# Substitutions in a helical minibinder against RsfS

The starting design was a 77-residue minibinder that laid two helices against the ribosomal silencing factor RsfS. Every structure and binding outcome described here came from a prediction model, and none was measured.

Target sequence: MTDQTILDLTMVVLDDMKAIDVHAIDVRELTSISDHMIFCTGTSNRHARSIIDRVVERMKEINMPVLGIEGYESGQWVLIDLGDAILHVMLSEVREFYKLEDLWSIGTEFSINEN

Starting design: LKEELRKRRRRILRKLLFALYREIPEKIEELKEEGVSEEELREIARELLIEMMKILKEKEKELIEEEEEELEEEEEQ

The two are predicted to dock like this:
């Protein structure tokens, strides 16, 4: 019950906060780290921190406080542990530089043609 | 017991993941300050991320093996 609820709630918050290019990946067949990894882009470090603030607030409201946060102060790549999901909020240049989503998309480890 | 071991494994792996996600950008920033070109930085970053995936996979295998031993001990009692 809670993994689907956490994912759904997170996606709503990201939409409300105008996060860009939200992409959720089911990673259960790759790893036991989490059920999902969620990626999105913030337009600035302040925007990224604001997205995280709202997520933290919403999780607290449903009595499922977040389990960990990294990178909040810089706001360039903020990572938050939501239990069954892990959220990455990244600046556009950071997201493009690392292309981390490709590594977690092993079932589609493909070089998607972006032609 | 199985669920408890699975949750423990998940917590351990997440702590490792977060540490690696912190360390990789720090290393890249260090190399950038040393004048490494953007193209080289991208290659190095990809190699570090692939190594991260390997480290996580090896740790997961270790934990699963430990869990199997714990389950065998439980059955023998």
């Amino acid at each position: 019950m809670t993994d689907q609820t956490i994912l759904d709630l997170t996606m709503v918050v990201l939409d409300d906060m105008k996060a860009i290019d939200v992409h959720a990946i089911d990673v259960r067949e790759l790893t036991s780290i989490s059920d999902h990894m969620i990626f999105c882009t913030g337009t600035s470090n302040r925007h990224a921190r604001s997205i995280i603030d709202r997520v933290v607030e919403r999780m607290k409201e449903i009595n499922m406080p977040v389990l960990g946060i990294e990178g909040y102060e810089s706001g360039q790549w903020v990572l938050i542990d939501l239990g069954d999901a892990i959220l990455h909020v990244m600046l556009s240049e950071v997201r493009e530089f690392y292309k981390l989503e490709d590594l977690w998309s092993i079932g589609t480890e493909f070089s998607i043609n972006e032609n | 017991l199985k669920e408890e071991l699975r949750k423990r494994r998940r917590r351990i792996l997440r702590k490792l993941l977060f540490a690696l996600y912190r360390e990789i950008p720090e290393k890249i920033e260090e190399l950038k300050e040393e004048g490494v070109s953007e193209e080289e930085l991208r290659e190095i970053a990809r190699e570090l991320l692939i190594e991260m995936m390997k480290i996580l996979k090896e740790k997961e295998k270790e934990l699963i093996e430990e869990e199997e031993e714990e389950l065998e001990e439980e059955e023998e009692q």

On helix 1, binder R10 formed salt bridges with target D35 and D84, R14 with target D81, and R22 with target E70. Binder F18 and Y21 lay across the target's strands. Along helix 2, binder L41, A45, L49 and M53 covered a nonpolar patch spanning target F97 to W104, while binder E60 hydrogen-bonded to target S32 in a loop. This was the initial working design, the best so far, on which substitutions were made.

## Trial 1: L13→I/L17→Y

Relative to the working design, L13→I/L17→Y made the predicted interaction neither stronger nor weaker. Binder I13 kept leucine's contact with target I33. Where L17 had hardly reached the surface, the larger Y17 settled among target I33, M37, L79 and I86 and hydrogen-bonded to H88 and W104. Binder Y21 lost its contact with target H88, among other losses that may have offset the gain. The pair was not kept.

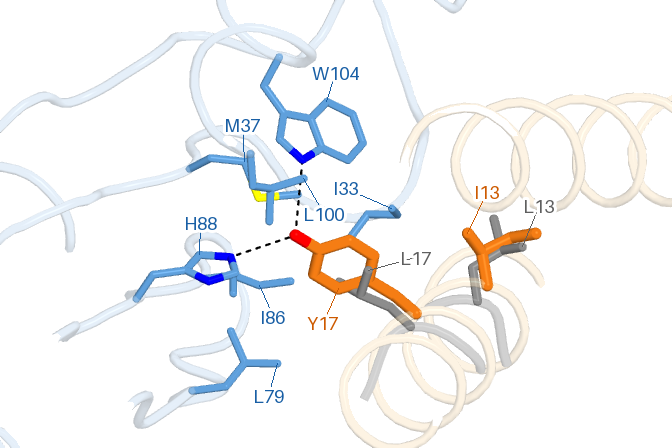
L13→I/L17→Y, with old side chains in gray, new ones in orange and target residues, including I33, H88 and W104, in blue. The close-ups each come from a single predicted structure, whose polar contacts are dashed; the text counts only contacts that most of the models share.

## Trial 2: I24→Y/A45→I

The I24→Y/A45→I variant was predicted to bind far less strongly than the working design. Binder Y24 lost isoleucine's marginal contact with target Y98, and I45 touched Y98 but no longer F97. The hydrogen bond from binder Y21 to target W104 also disappeared. A branched side chain may not fit where alanine sat close to aromatic rings, though either substitution could have been responsible. Both were dropped.

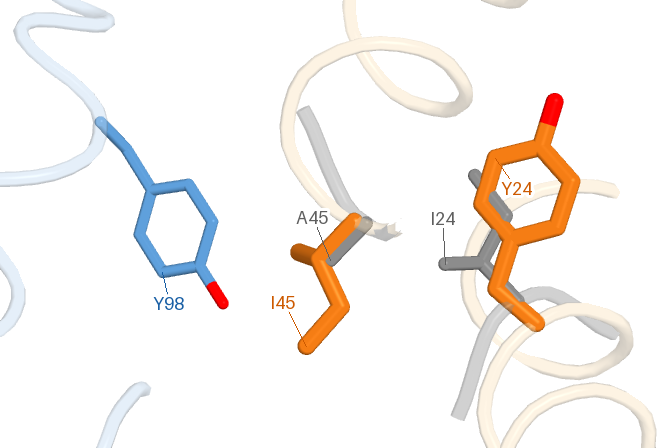
I24→Y/A45→I beside target Y98, with the old binder laid onto the new pose.

## Trial 3: R6→E/L13→Q

On this prediction, R6→E/L13→Q would make binding no different. Binder R6 had only grazed target D35, so reversing its charge removed little. Q13 still rested against target I33 and added a hydrogen bond to S32, suggesting that this loop could accommodate a polar side chain of similar size. The working design stayed as it was.

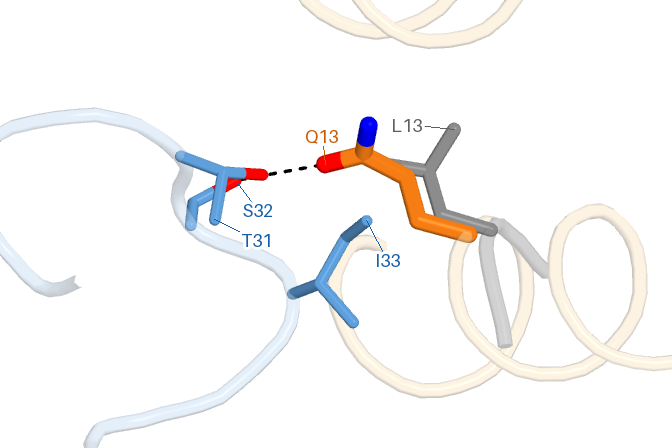
L13→Q beside target T31, S32 and I33.

## Trial 4: I50→E/E70→I

In silico, the affinity of I50→E/E70→I was on par with the working design. Binder I50 had brushed target L103, whereas E50 had no lasting contact, and binder position 70 had none with either side chain. Both helix 2 sites appeared peripheral, and neither substitution was kept.

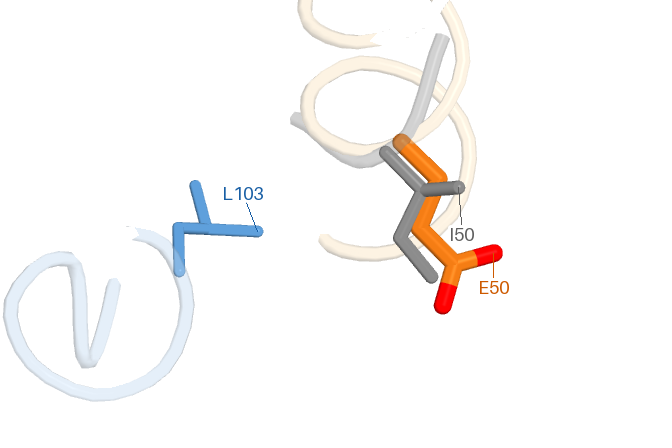
I50→E near target L103.

## Trial 5: L41→F/M53→S

L41→F/M53→S was evaluated, and the modelled binder bound far more weakly than the working design. Binder L41 had leaned on target F97, and M53 on target W104. The variant could not be placed reliably, so its contacts were unknown. Crowding by phenylalanine or loss of methionine's long nonpolar chain could have contributed. The pair was discarded.

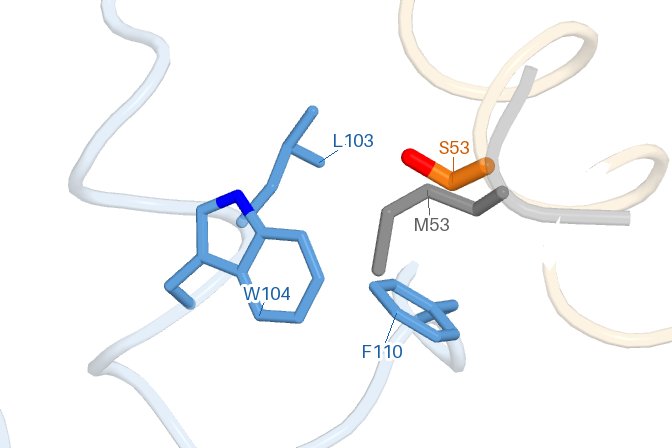
M53→S with target L103, W104 and F110.

## Trial 6: I24→R/R42→H

Compared with the working design, I24→R/R42→H weakened the predicted interaction. Binder R24, like isoleucine, only skimmed target Y98. H42 kept arginine's contact with target F97 and added a hydrogen bond to its backbone, but binder Y21 lost its bond to target W104. That loss, or the new charge near an aromatic patch, may have outweighed the gain. Neither substitution was retained.

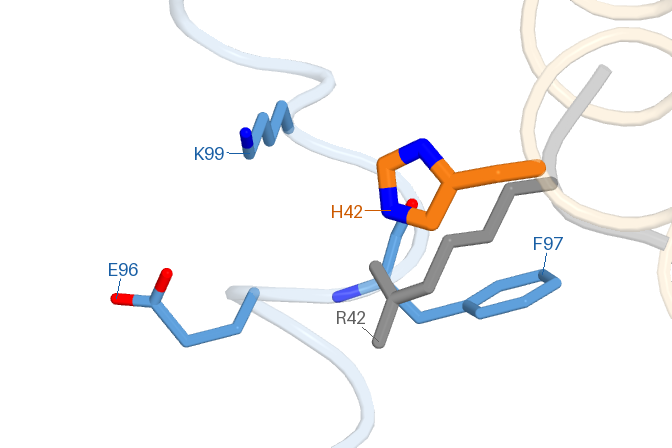
R42→H beside target E96, F97 and K99.

## Trial 7: Y21→D/I28→A

When binding was modelled for Y21→D/I28→A, the variant bound less strongly than the working design. Binder D21 still met target W77 and L79, but lacked tyrosine's reach to H88, L100 and W104. A28 gave up most of isoleucine's contact with target F97 and Y98. Both substitutions removed bulk from a largely nonpolar surface, a plausible reason for the decline, and both were dropped.

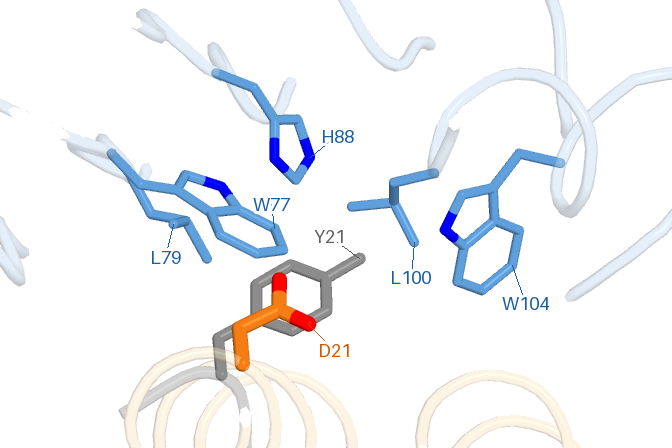
Y21→D among target W77, L79, H88, L100 and W104.

## Trial 8: R6→Y/F18→I

The prediction indicated that R6→Y/F18→I would make binding stronger. Binder Y6 had no stable contact, losing arginine's faint approach to target D35. I18 kept target E70, L79 and D81 but gave up phenylalanine's contacts with I80 and I86. Binder R9 and R10 both settled against target S32, although R10 left target I33. The smaller residue at 18 may have let helix 1 sit differently, but the contacts did not clearly explain the gain, and neither substitution was isolated. The pair entered the working design.

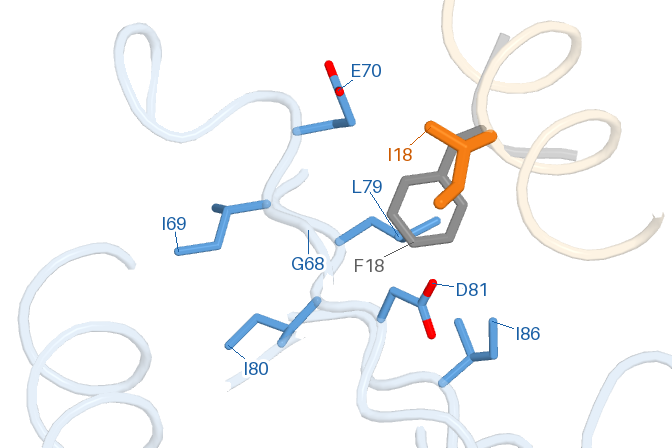
F18→I beside target E70, L79, I80, D81 and I86.

## Trial 9: R10→K/R22→Y

The computed affinity of R10→K/R22→Y declined relative to the new working design. Binder K10 kept the salt bridge to target D84 but lost the one to D35, along with the hydrogen bond to the S32 backbone. Y22 replaced a salt bridge to target E70 with a glancing contact. Lysine probably spanned the acidic loops less well than arginine's broad guanidinium group, though Y22 may have shared the cost. The pair was set aside.

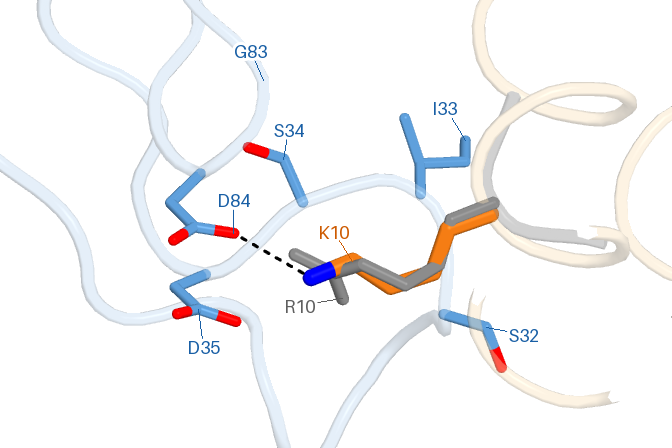
R10→K among target S32, S34, D35 and D84.

## Trial 10: L41→M/L49→F

Evaluation of L41→M/L49→F predicted weaker binding than for the working design. Binder M41 stayed against target F97. F49 retained target L100 and L103 but lost leucine's contact with Y98, while binder I50 picked up target F110. Both substitutions were nonpolar, which suggested that shape mattered on this patch as well as hydrophobicity. Both leucines stayed.

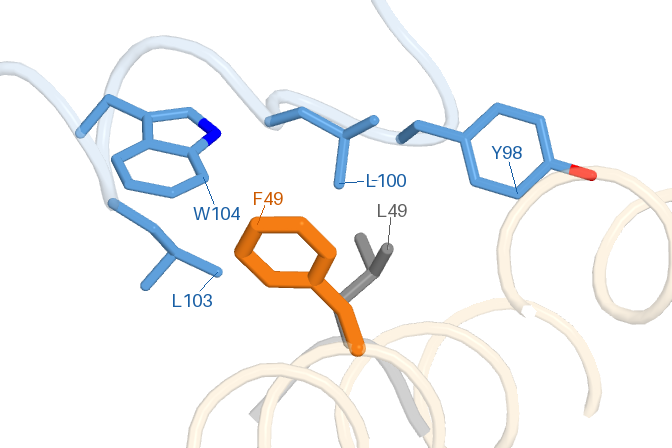
L49→F among target Y98, L100, L103 and W104.

## Trial 11: R10→K/R14→A

Relative to the working design, R10→K/R14→A made the modelled interaction weaker. This time binder K10 bridged both target D35 and D84, but it lost S32 and S34. A14 gave up arginine's salt bridge to target D81 and its close fit along I33, G83 and I86. The arginines seemed to supply surface contact as well as charge, and both were retained.

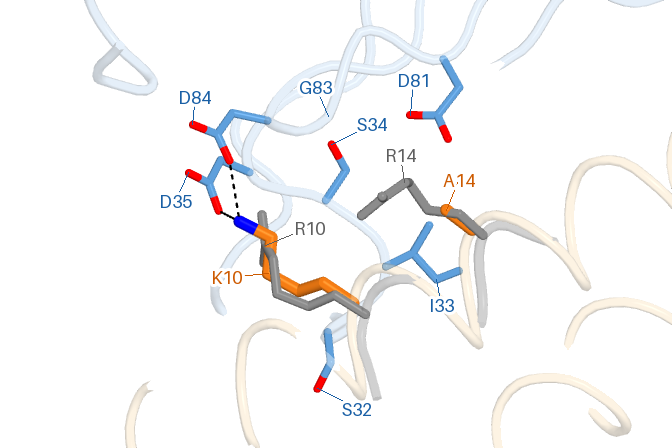
R10→K/R14→A near target S32, I33, D35, D81 and D84.

## Trial 12: M53→Y/E60→R

The M53→Y/E60→R variant was computed to bind less strongly than the working design. Binder Y53 stayed on target W104 but traded L103 for F110. R60 reached target T31 and still hydrogen-bonded to S32, though no longer to its backbone. Binder I18 also lost target L79. A rigid ring may have fitted less well than flexible methionine, and arginine cannot accept hydrogen bonds as glutamate does. The pair was dropped.

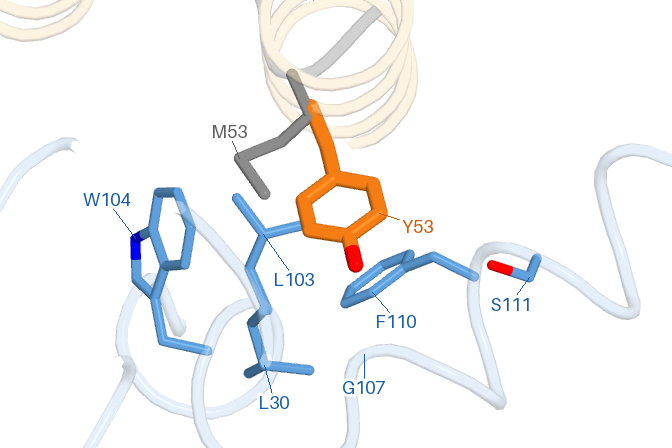
M53→Y beside target L103, W104 and F110.

## Trial 13: R10→A/K57→T

On this prediction, R10→A/K57→T would make binding far weaker. Binder A10 lost the salt bridges to target D35 and D84 and the hydrogen bond to S32, and scarcely reached the loop. Binder position 57 had no lasting target contact before or after, so removal of R10 was the likelier cause, although it was not tested alone. The working design was unchanged.

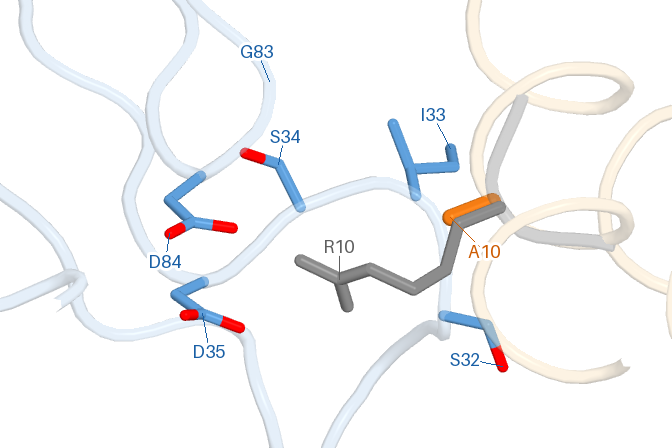
R10→A near target S32, I33, D35 and D84.

## Trial 14: L13→A/L41→K

In silico, the affinity of L13→A/L41→K fell far below that of the working design. Binder A13 still touched target I33, and K41 still touched target F97, so the contacts alone did not explain the fall. Alanine may have buried too little surface, or lysine may have brought an unfavorable charge to the aromatic patch. Neither was kept.

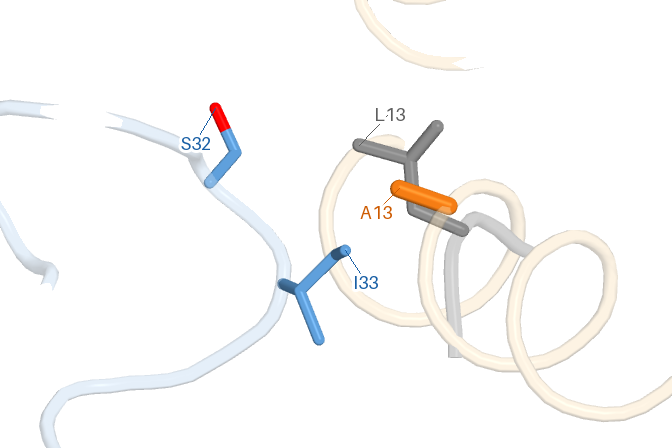
L13→A beside target S32 and I33.

## Trial 15: L13→F/R46→Y

L13→F/R46→Y was evaluated and was predicted to bind much more weakly than the working design. Binder F13 kept target I33 and added S32. R46 had lain loosely near target K99, D102 and L103, whereas Y46 only brushed L103. These small changes gave no clear explanation, although crowding of the loop or loss of positive charge near target D102 was possible. The pair was discarded.

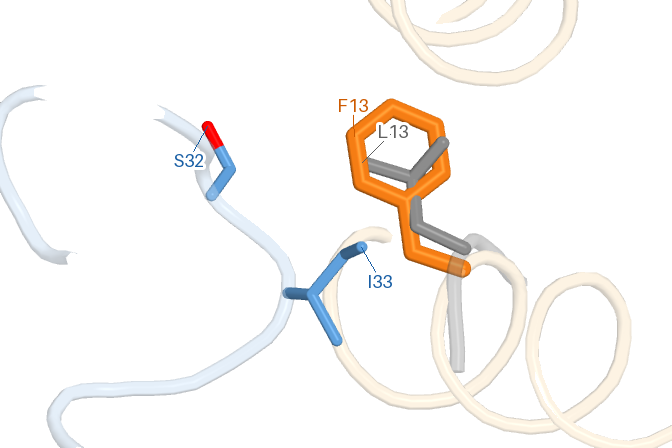
L13→F beside target S32 and I33.

## Trial 16: E43→K/R46→K

Against the working design, E43→K/R46→K left the predicted interaction about as strong. Binder position 43 made no stable target contact with either charge, and K46 lost arginine's faint contacts with target K99, D102 and L103. Those contacts appeared dispensable, at least while the position stayed positive. The substitutions were not carried forward.

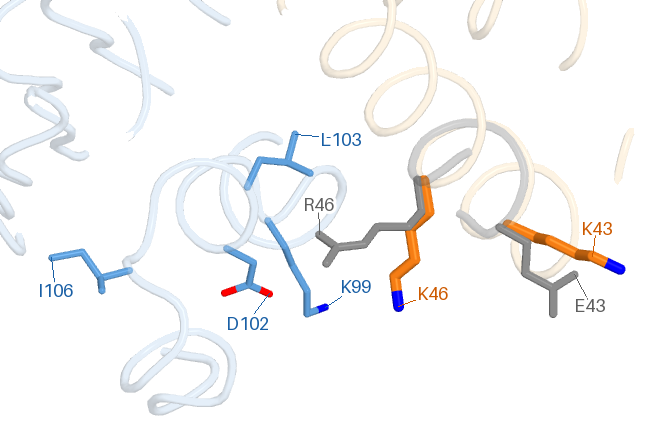
E43→K/R46→K near target K99, D102, L103 and I106.

## Trial 17: R22→V/K59→L

When binding was modelled for R22→V/K59→L, the variant bound more strongly than the working design. Binder V22 rested against target E70 in place of the salt bridge, and binder I18 lost its contact there. Binder L17 gained target W104, and P25 gained target Y98. Position 59 had no lasting contact as lysine or leucine. Compact valine may have let helix 1 settle in a way that the earlier tyrosine did not, but an indirect effect of L59 could not be excluded. Both joined the working design.

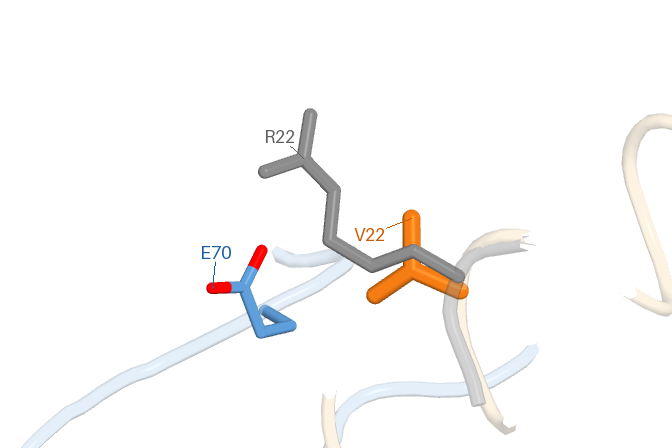
R22→V beside target E70.

## Trial 18: E58→R/K61→E

The prediction indicated that E58→R/K61→E would leave binding essentially unchanged. Neither helix 2 position engaged the target before or after, and the opposing reversals preserved the binder's net charge, which may explain the tolerance. The pair was not adopted.

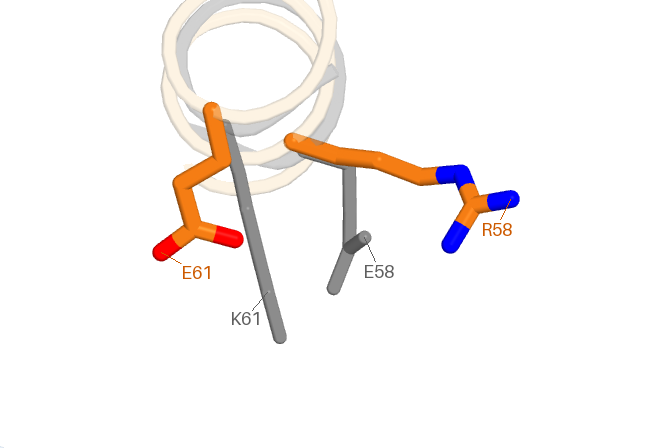
E58→R/K61→E, with no target residue close enough to be drawn.

## Trial 19: E3→R/K54→R

The computed affinity of E3→R/K54→R was on par with the working design. Neither binder position held a stable target contact with its old or new side chain. Binder R14 regained a hydrogen bond to the backbone of target G83, without evident benefit. The working design stood.

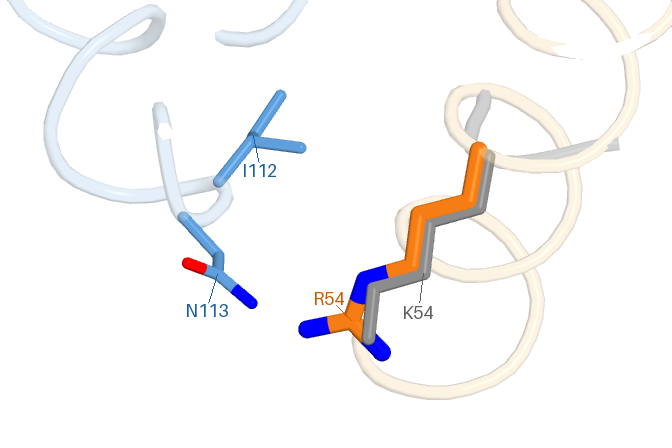
K54→R near target I112 and N113.

## The resulting design

The best design overall carried R6→Y/F18→I/R22→V/K59→L. It was predicted to bind far more strongly than the starting design, with a confidently modelled interface.

Final sequence: LKEELYKRRRRILRKLLIALYVEIPEKIEELKEEGVSEEELREIARELLIEMMKILKELEKELIEEEEEELEEEEEQ

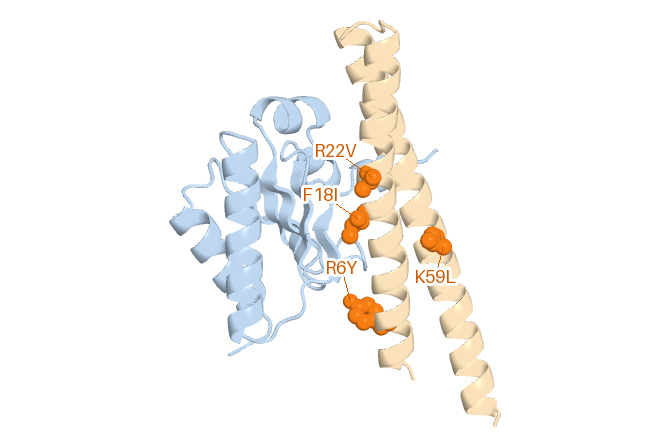
The whole final complex, with the target in pale blue, the binder in pale orange and side chains that differ from the start as orange spheres.

## What the predictions favored against RsfS

All substitutions came in pairs, so preferences at single positions remained inferences. Facing target D35, D81 and D84, the predictions favored arginine at binder positions 10 and 14, and every variant with lysine or alanine at 10 fared worse. Binder R9 and E60 supplied hydrogen bonds to target S32. Beside target I33, binder position 13 accepted medium-sized leucine, isoleucine or glutamine, while alanine and phenylalanine each accompanied large losses.

Over the target's strands, the favored design placed binder Y21 against target W77, L79, H88 and L100, with a hydrogen bond to W104. It was flanked by aliphatic binder residues L17, I18, V22 and P25. A salt bridge to target E70 was not required, and the added contacts of tyrosine at binder position 17 brought no predicted gain.

On the helical patch from target F97 to W104, the predictions favored closely fitting nonpolar side chains: binder I28, L41, a small A45, L49 and a flexible M53. Variants that enlarged, shrank or charged these residues all had weaker predicted binding, while charge changes away from the interface made little difference. The changes to avoid were those that disturbed this nonpolar fit, removed binder Y21 or replaced the arginines at 10 and 14.